Tuning a minibinder against an Azospirillum DUF2190 protein

How can a helical binder grip a surface with so few large side chains? This site, on a DUF2190 family protein from Azospirillum, is a patch of strands and loops rich in glycine, alanine, proline and valine. It offers mostly small nonpolar groups and exposed backbone.

Target sequence: MKGLLLATDDMGRCLDVIGVSDSRHTLVMAPGQGKTLPVPAGATMMLVNATANVWVQYDGPAAVPVVDDLGGGAPELNPGPRFIKGIAAIGISAAQACEVGVTFYRGGSL

Starting binder, 81 residues: SMSLEALIDALDSGKISLKEFARELRRMMQAYKRTGEKPSEEELERALKKAEAYLARNGGEVLIRSNVNSHIEFIKMKLAQ

Backbone model:
């Protein structure tokens, strides 16, 4: 389990806001469709937004859950901003048709 | 320990439910990540053909599509590497 880290400014204060990135990608999802998005070189943070609920997996396929999964590492529902250093691909699936926006950022210590 | 092809066959024949399929597939993926051992390209190609055929017959159901199609897309990505 990886510890949670917060972004800080040059003074060590936590920031509530992140900037705009031109590494913005869109996916159009049919119901139950799975897609895999490669992580761009140098990306260290990801933001995902969708017009319906999405399930996201890291370095693997995402699927809409049909069974309890208590072992850890299950797909994540509607993730917030995530540090993704060391992740090569993002799996995405949705139960409903939707549009997904994925934004990548580079830099930062973690 | 069941191969991916055998797991798809079991789902298609009705020997296992979608719930059982999803559980076993999750175990297989976790084992792959833990050990680094992967099926051969021939095994993946056979499994892919069967999964696509199954999905063509049964993919109208959203949960079936999600749980089968997502793994098809991952397999296709791995075969392209």
């Amino acid at each position: 389990m990886k510890g949670l880290l917060l972004a800080t400014d040059d003074m060590g204060r936590c920031l509530d806001v992140i900037g705009v990135s031109d590494s913005r990608h869109t996916l159009v999802m049919a119901p139950g469709q799975g897609k895999t998005l490669p992580v761009p070189a140098g990306a260290t943070m990801m933001l995902v937004n969708a017009t319906a609920n999405v399930w996201v997996q890291y370095d693997g396929p995402a699927a809409v859950p049909v069974v309890d999964d208590l072992g850890g590492g299950a797909p994540e529902l509607n993730p917030g901003p995530r540090f993704i250093k060391g992740i090569a691909a993002i799996g995405i699936s949705a139960a409903q048709a939707c549009e997904v926006g994925v934004t990548f950022y580079r830099g930062g210590s973690l | 320990s069941m191969s991916l092809e055998a797991l798809i066959d079991a789902l298609d024949s009705g020997k296992i439910s979608l719930k059982e399929f999803a559980r076993e597939l999750r175990r297989m993926m976790q084992a792959y990540k833990r050990t680094g051992e992967k099926p051969s390209e021939e095994e993946l190609e056979r499994a892919l053909k069967k999964a696509e055929a199954y999905l063509a017959r049964n993919g109208g159901e959203v949960l079936i599509r999600s749980n089968v199609n997502s793994h098809i897309e991952f397999i296709k990505m791995k075969l392209a590497q």

The binder meets the site with helix 2 (including positions 18 to 33) and helix 4 (including 62 to 77). Each trial swaps binder residues in the incumbent, the best design so far, and is compared with it. All structures and outcomes here come from computer predictions assessed at the interface, not from measurement.

Trial 1. Glutamate 73 to histidine is paired with phenylalanine 74 to arginine. Glu73 rests on the target's Gly34, and Phe74 on its Gly60 and Pro61. The calculation disfavors the pair. No reliable binding geometry emerges; replacing a flat ring with a charged chain may be costly, but either swap could be responsible.

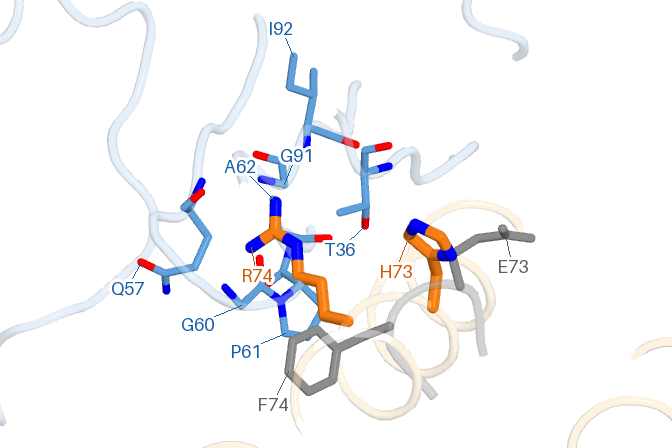
Phenylalanine 74 to arginine and glutamate 73 to histidine, overlaid on the incumbent's pose near target Thr36, Gly60 and Pro61, with old side chains gray, new ones orange and target residues blue. These views use one predicted model apiece and draw its polar contacts as dashes; the text goes by what most predictions agree on, which may be fewer bonds.

Trial 2. The swaps are arginine 65 to tyrosine and phenylalanine 74 to isoleucine. Arg65 hydrogen-bonds to the target's Pro31 backbone and touches Pro31 and Gly32, while Phe74 covers Gly60 and Pro61. A weaker binder is expected. Its placement is uncertain, so the two effects cannot be separated.

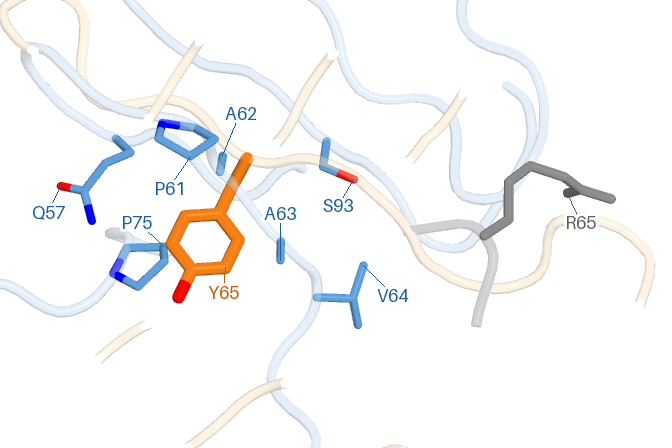
Arginine 65 to tyrosine, overlaid on the incumbent's pose, with target Ala63, Val64 and Ser93.

Trial 3. Glutamate 73 to arginine and phenylalanine 74 to tryptophan alter the side chains lying on target Gly34 and the Gly60–Pro61 loop. This variant is disfavored by the calculation. It finds no convincing fit, perhaps because of the added bulk or the reversed charge.

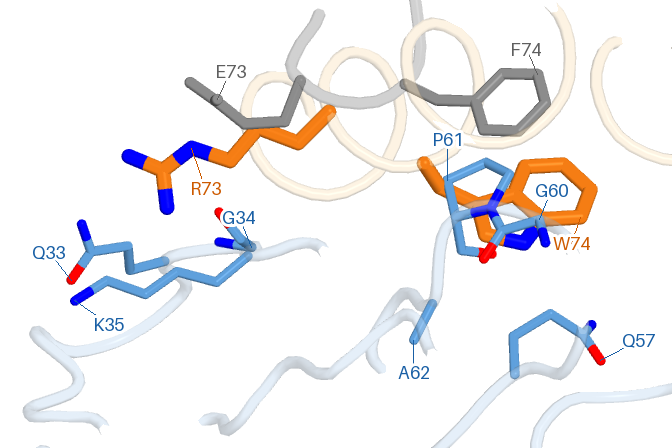
Phenylalanine 74 to tryptophan and glutamate 73 to arginine, overlaid on the incumbent's pose near target Gly34 and Pro61.

Trial 4. Leucine 18 to phenylalanine comes with methionine 77 to lysine. Leu18 touches target Val66, and Met77 lies against Thr36 and Ala89. Binding is predicted to weaken. The complex is poorly defined, though a charge may be unwelcome on the largely nonpolar patch beneath position 77.

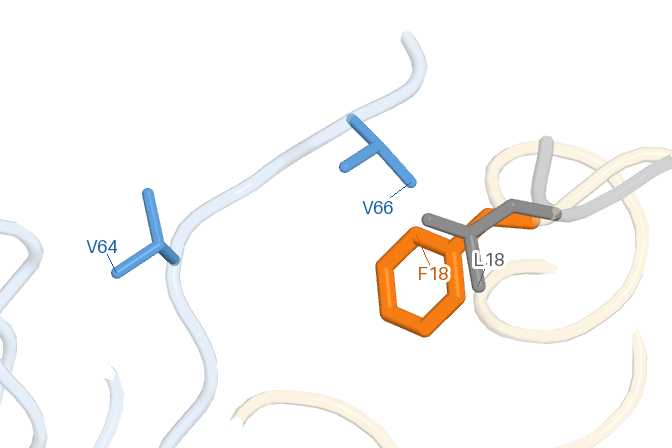
Leucine 18 to phenylalanine, overlaid on the incumbent's pose beside target Val64 and Val66.

Trial 5. The swap is asparagine 67 to histidine. Asn67 hydrogen-bonds to the target's Val64 backbone and touches Val66. The calculation is indifferent, and the incumbent stays. His67 keeps both interactions and adds Ala63, while binder Asn69 reaches Gln33. However, binder Leu18 and Arg65 lose packing against Val66 and Pro31 respectively, which may cancel the gains.

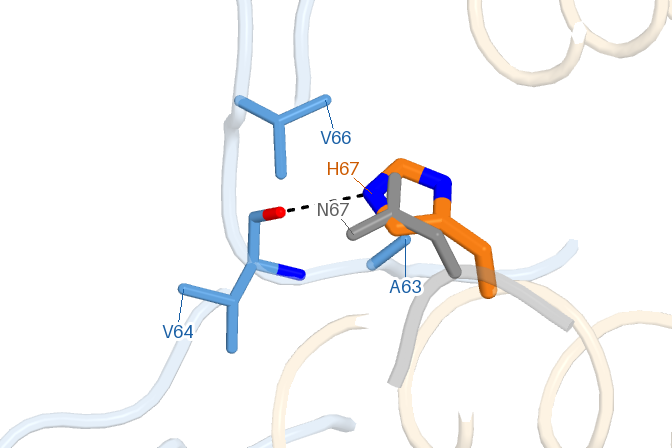
Asparagine 67 to histidine, with target Ala63, Val64 and Val66.

Trial 6. Asparagine 67 to phenylalanine changes the same partner of target Val64 and Val66. The expectation is a weaker binder. No dependable pose results. Since histidine is tolerated, phenylalanine may be too large or too nonpolar beside this exposed backbone.

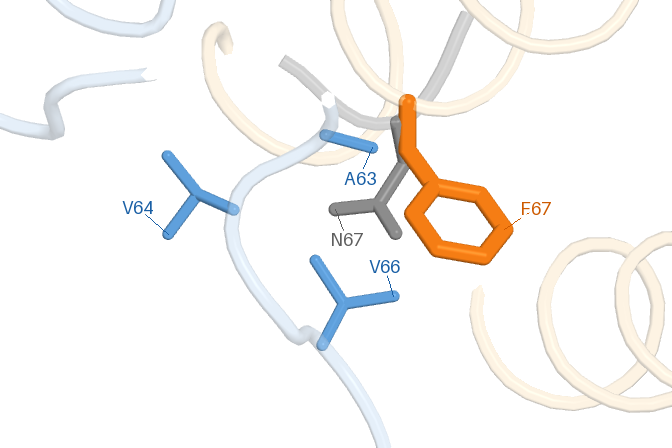
Asparagine 67 to phenylalanine, with target Ala63, Val64 and Val66.

Trial 7. Phenylalanine 74 to methionine replaces the ring over target Gly60 and Pro61. The calculation disfavors it, and cannot place the binder with confidence. As a lone swap, it suggests that hydrophobicity is not enough here: a flat ring of this size probably suits the glycine–proline surface better than a flexible chain.

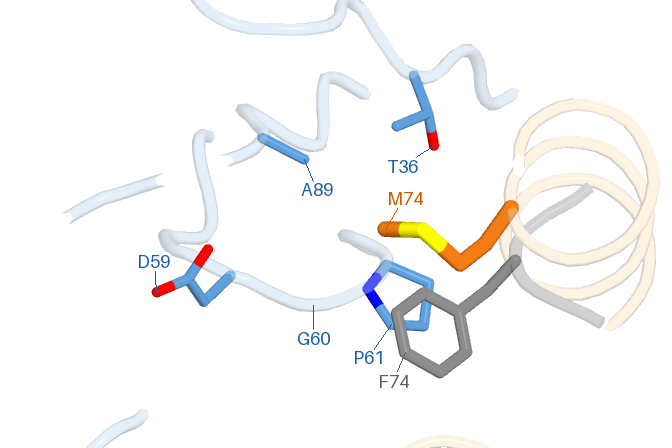
Phenylalanine 74 to methionine, with target Asp59, Gly60 and Pro61.

Trial 8. Leucine 63 to serine accompanies serine 66 to proline. Leu63 covers target Val64 and Val66. Ser66 nestles against Gly32 and Val64, hydrogen-bonding to both backbones and to Ser93. Weaker binding is expected, with no settled pose. Proline lacks a hydroxyl and a backbone NH and strains helices, while serine offers the valines little cover, so both swaps are suspects.

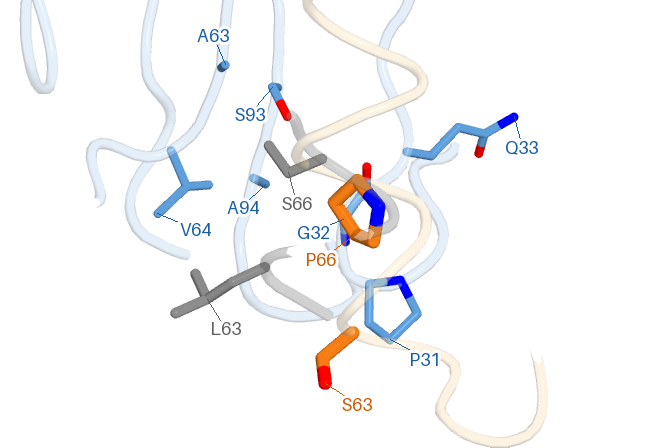
Serine 66 to proline and leucine 63 to serine, overlaid on the incumbent's pose near target Gly32, Val64 and Ser93.

Trial 9. Asparagine 67 to histidine is combined with asparagine 69 to serine. Asn67 contacts target Val64 and Val66, and Asn69 hydrogen-bonds to the Gly34 backbone. The calculation favors the pair, which becomes the incumbent. Both hydrogen bonds survive, His67 adds Ala63, and binder Arg65 shifts its packing from Pro31 to Gln33. Because His67 alone was neutral, Ser69 seems to make the difference, at least alongside it, perhaps by letting the helix sit closer to the strand.

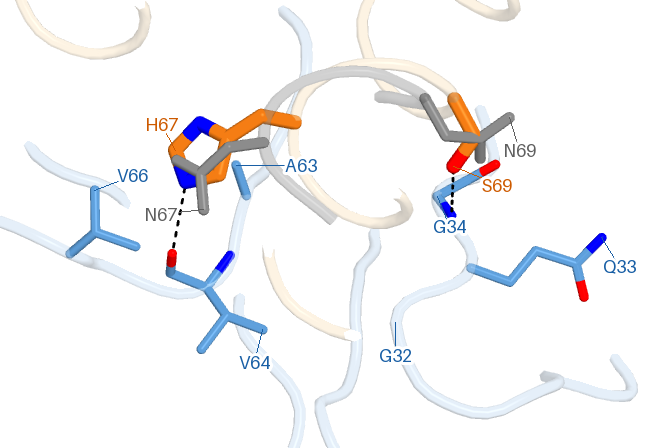
Asparagine 67 to histidine and asparagine 69 to serine, with target Gly34, Ala63 and Val64.

Trial 10. Serine 70 to asparagine alters a residue that hydrogen-bonds to the target's Ala62 backbone. The variant is expected to be a much weaker binder. Its position on the target is unresolved; plausibly, the longer amide cannot fit where a short hydroxyl does.

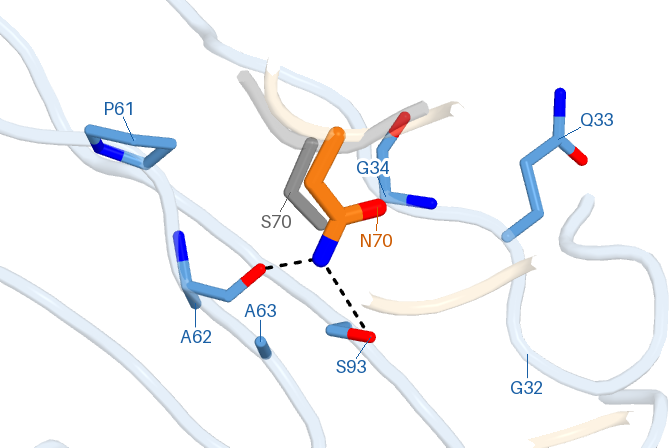
Serine 70 to asparagine, with target Gly34, Pro61 and Ala62.

Trial 11. Methionine 77 to tryptophan changes the side chain on target Thr36 and Ala89. It is strongly favored by the calculation and joins the incumbent. Trp77 retains those contacts and extends to Pro38 and Ala88. Its broad ring likely covers nonpolar surface that methionine leaves exposed.

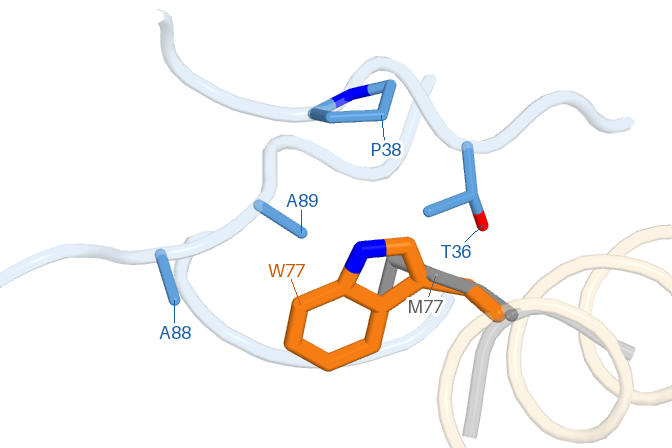
Methionine 77 to tryptophan, with target Thr36, Pro38, Ala88 and Ala89.

Trial 12. The swap is lysine 33 to arginine, at a position with no consistent target contact in the current model. Predicted binding is essentially unchanged, so lysine stays. Arg33 hydrogen-bonds to the backbone of target Tyr58 and Asp59, but such bonds may only repay the cost of displacing water and restraining a long side chain.

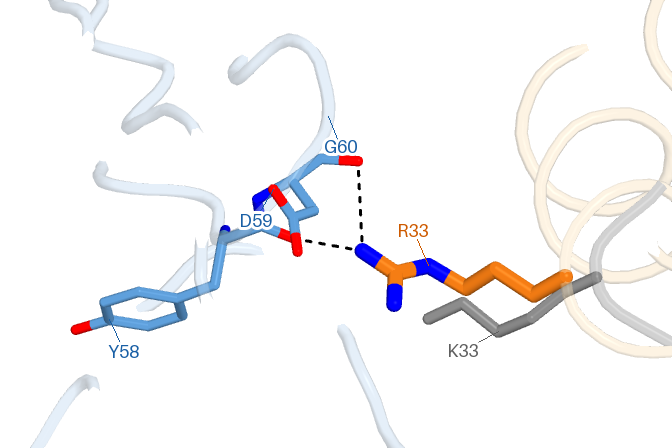
Lysine 33 to arginine, with target Tyr58, Asp59 and Gly60.

Trial 13. Leucine 63 to phenylalanine is paired with histidine 67 to phenylalanine. Leu63 touches target Val64 and Val66; His67 touches Ala63 and Val66 and bonds to the Val64 backbone. The calculation strongly disfavors this. Phe63 keeps only Val66 and Phe67 only Ala63. Binder Lys19, Arg26 and Val62 also lose contacts, suggesting that the rings push the interface out of register.

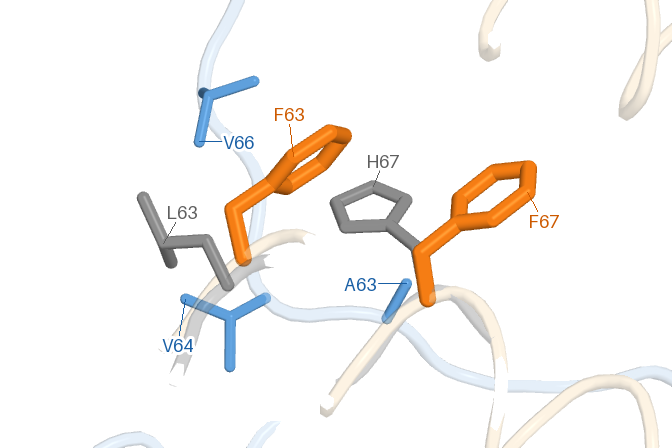
Histidine 67 and leucine 63 to phenylalanine, with target Ala63, Val64 and Val66.

Trial 14. The swaps are serine 66 to phenylalanine and phenylalanine 74 to tyrosine. Ser66 bonds to target Gly32, Val64 and Ser93. Phe74 now spans Asp59 to Pro61, with a backbone hydrogen bond to Thr36. Far weaker binding is expected, and no credible pose appears. A ring probably overfills serine's snug site, although tyrosine may contribute.

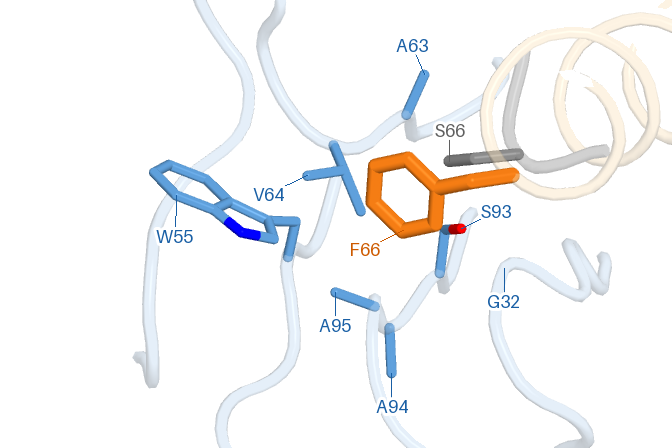
Serine 66 to phenylalanine, overlaid on the incumbent's pose near target Gly32, Val64 and Ser93.

Trial 15. Glutamate 73 to aspartate shortens a side chain now resting on target Lys35. The calculation sees little difference, and glutamate remains. Asp73 keeps that contact and adds a hydrogen bond to the Thr36 backbone. Either acid seems to suit the neighboring lysine.

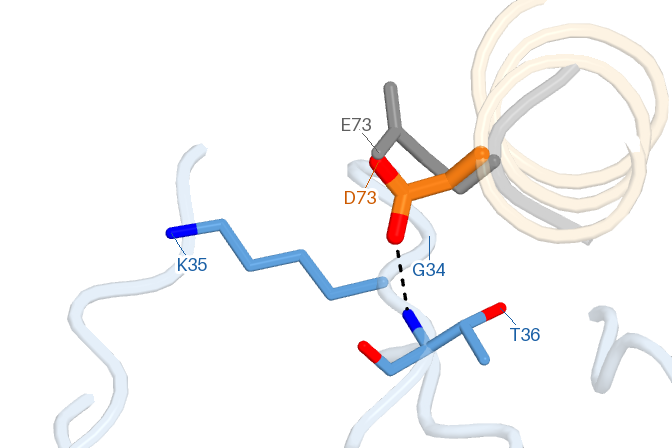
Glutamate 73 to aspartate, with target Gly34, Lys35 and Thr36.

Trial 16. Alanine 22 to arginine changes a residue that only grazes target Val66 and Val67. The result is expected to be a far weaker binder. The model gives it no firm placement. Alanine's light contact may reflect a narrow gap, ill suited to a long, charged chain.

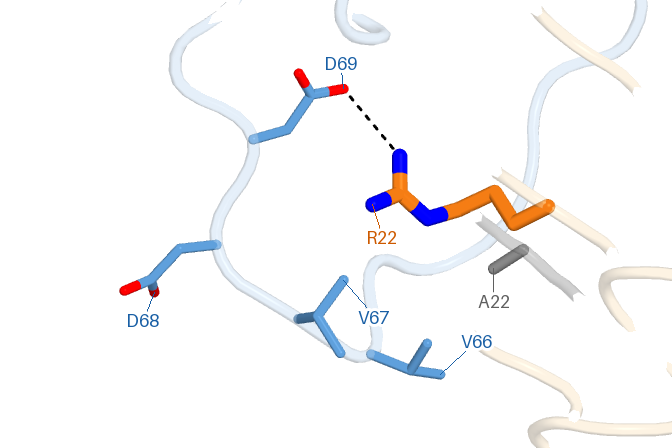
Alanine 22 to arginine, with target Val66, Val67 and Asp69.

Trial 17. Arginine 65 to threonine comes with serine 70 to alanine. Arg65 bonds to the target's Pro31 backbone and lies along Gly32 and Gln33; Ser70 touches Pro61 and bonds to the Ala62 backbone. The pair is heavily disfavored by the calculation. Thr65 hardly reaches the target, Ala70 touches Ala63 instead, and binder Ser66 loses its bond to Ser93. The combined loss of hydrogen bonds is a likely cause.

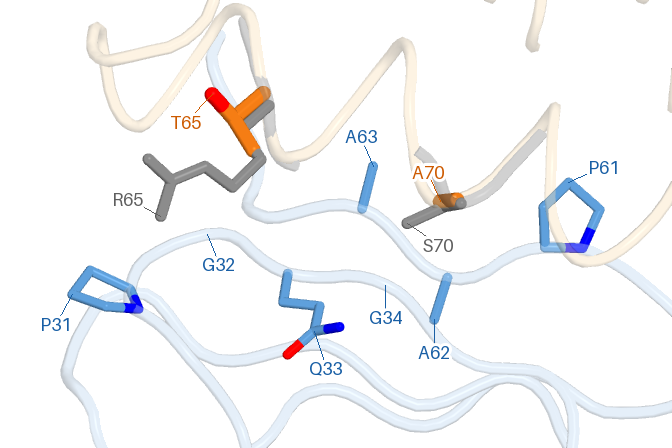
Serine 70 to alanine and arginine 65 to threonine, with target Pro31, Gly32, Ala62 and Ala63.

Trial 18. Methionine 29 to histidine is paired with histidine 71 to glutamate. Met29 now just brushes target Pro61, while His71 rests on it. A stronger binder is expected, and both swaps enter the incumbent. His29 and Glu71 each pack against Pro61, although binder His67 loses its bond to Val64. Better enclosure of the proline may explain the gain, but neither swap can be credited alone.

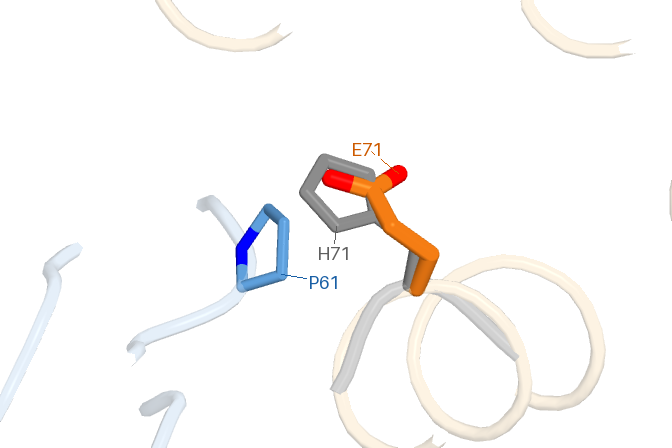
Histidine 71 to glutamate, with target Pro61.

Trial 19. The swaps are leucine 63 to lysine and glutamate 71 to arginine, at residues touching target Val64 and Val66, and Pro61, respectively. The calculation strongly disfavors them. Both new residues keep those partners and binder His67 regains its hydrogen bond, but binder His29 leaves Pro61, and Lys33 and Arg65 also lose contacts. Positive charge may suit these nonpolar surfaces poorly, though the contacts explain the large drop only partly.

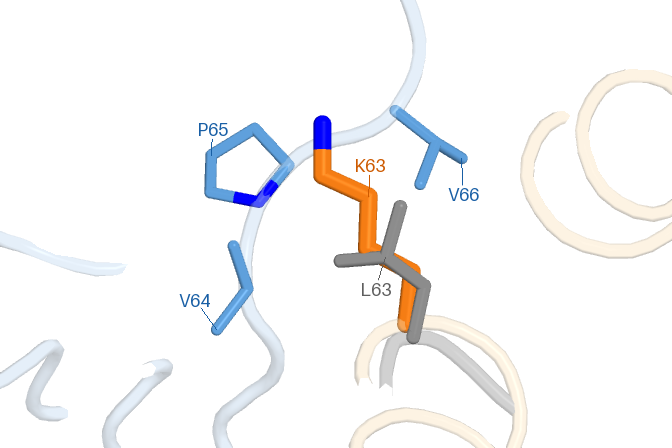
Leucine 63 to lysine, with target Val64, Pro65 and Val66.

The best design is that of trial 18, carrying His29, His67, Ser69, Glu71 and Trp77. Its interface is confidently modelled, and it is expected to bind much more strongly than the starting design.

Final binder: SMSLEALIDALDSGKISLKEFARELRRMHQAYKRTGEKPSEEELERALKKAEAYLARNGGEVLIRSHVSSEIEFIKWKLAQ

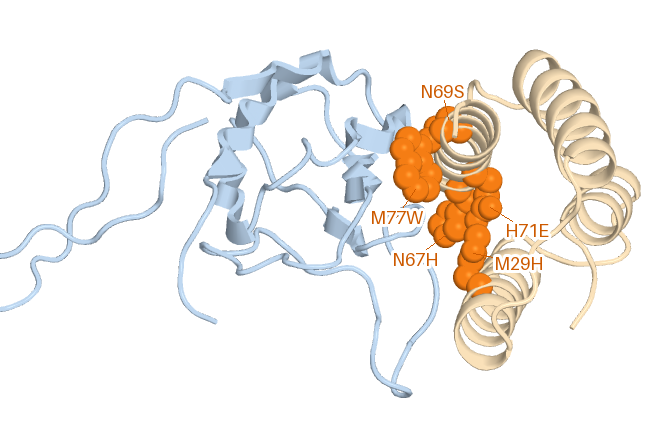
The final complex, with target pale blue, binder pale orange and side chains that differ from the start as orange spheres.

For this target, the predictions favor small polar residues where helix 4 meets exposed backbone: binder Ser66, Ser69 and Ser70, with Arg65 reaching to target Pro31. They favor rings over the open nonpolar patches, with Phe74 on Gly60 and Pro61 and, most clearly, Trp77 across Thr36, Pro38, Ala88 and Ala89. Binder Leu63 covers target Val64 and Val66, and His29 and Glu71 work as a pair around Pro61. Position 67 accepts asparagine or histidine, and 73 either acid. Binder Arg26 keeps its salt bridge to target Asp69, though it was never varied.

Single swaps argue against arginine at 22, phenylalanine at 67, asparagine at 70 and methionine at 74. Paired swaps caution, less conclusively, against replacing Leu63, Arg65 or Ser66, or putting positive charge at 71 or 77. An extra hydrogen bond alone does not ensure a predicted gain; matching each side chain to the available space appears to matter more.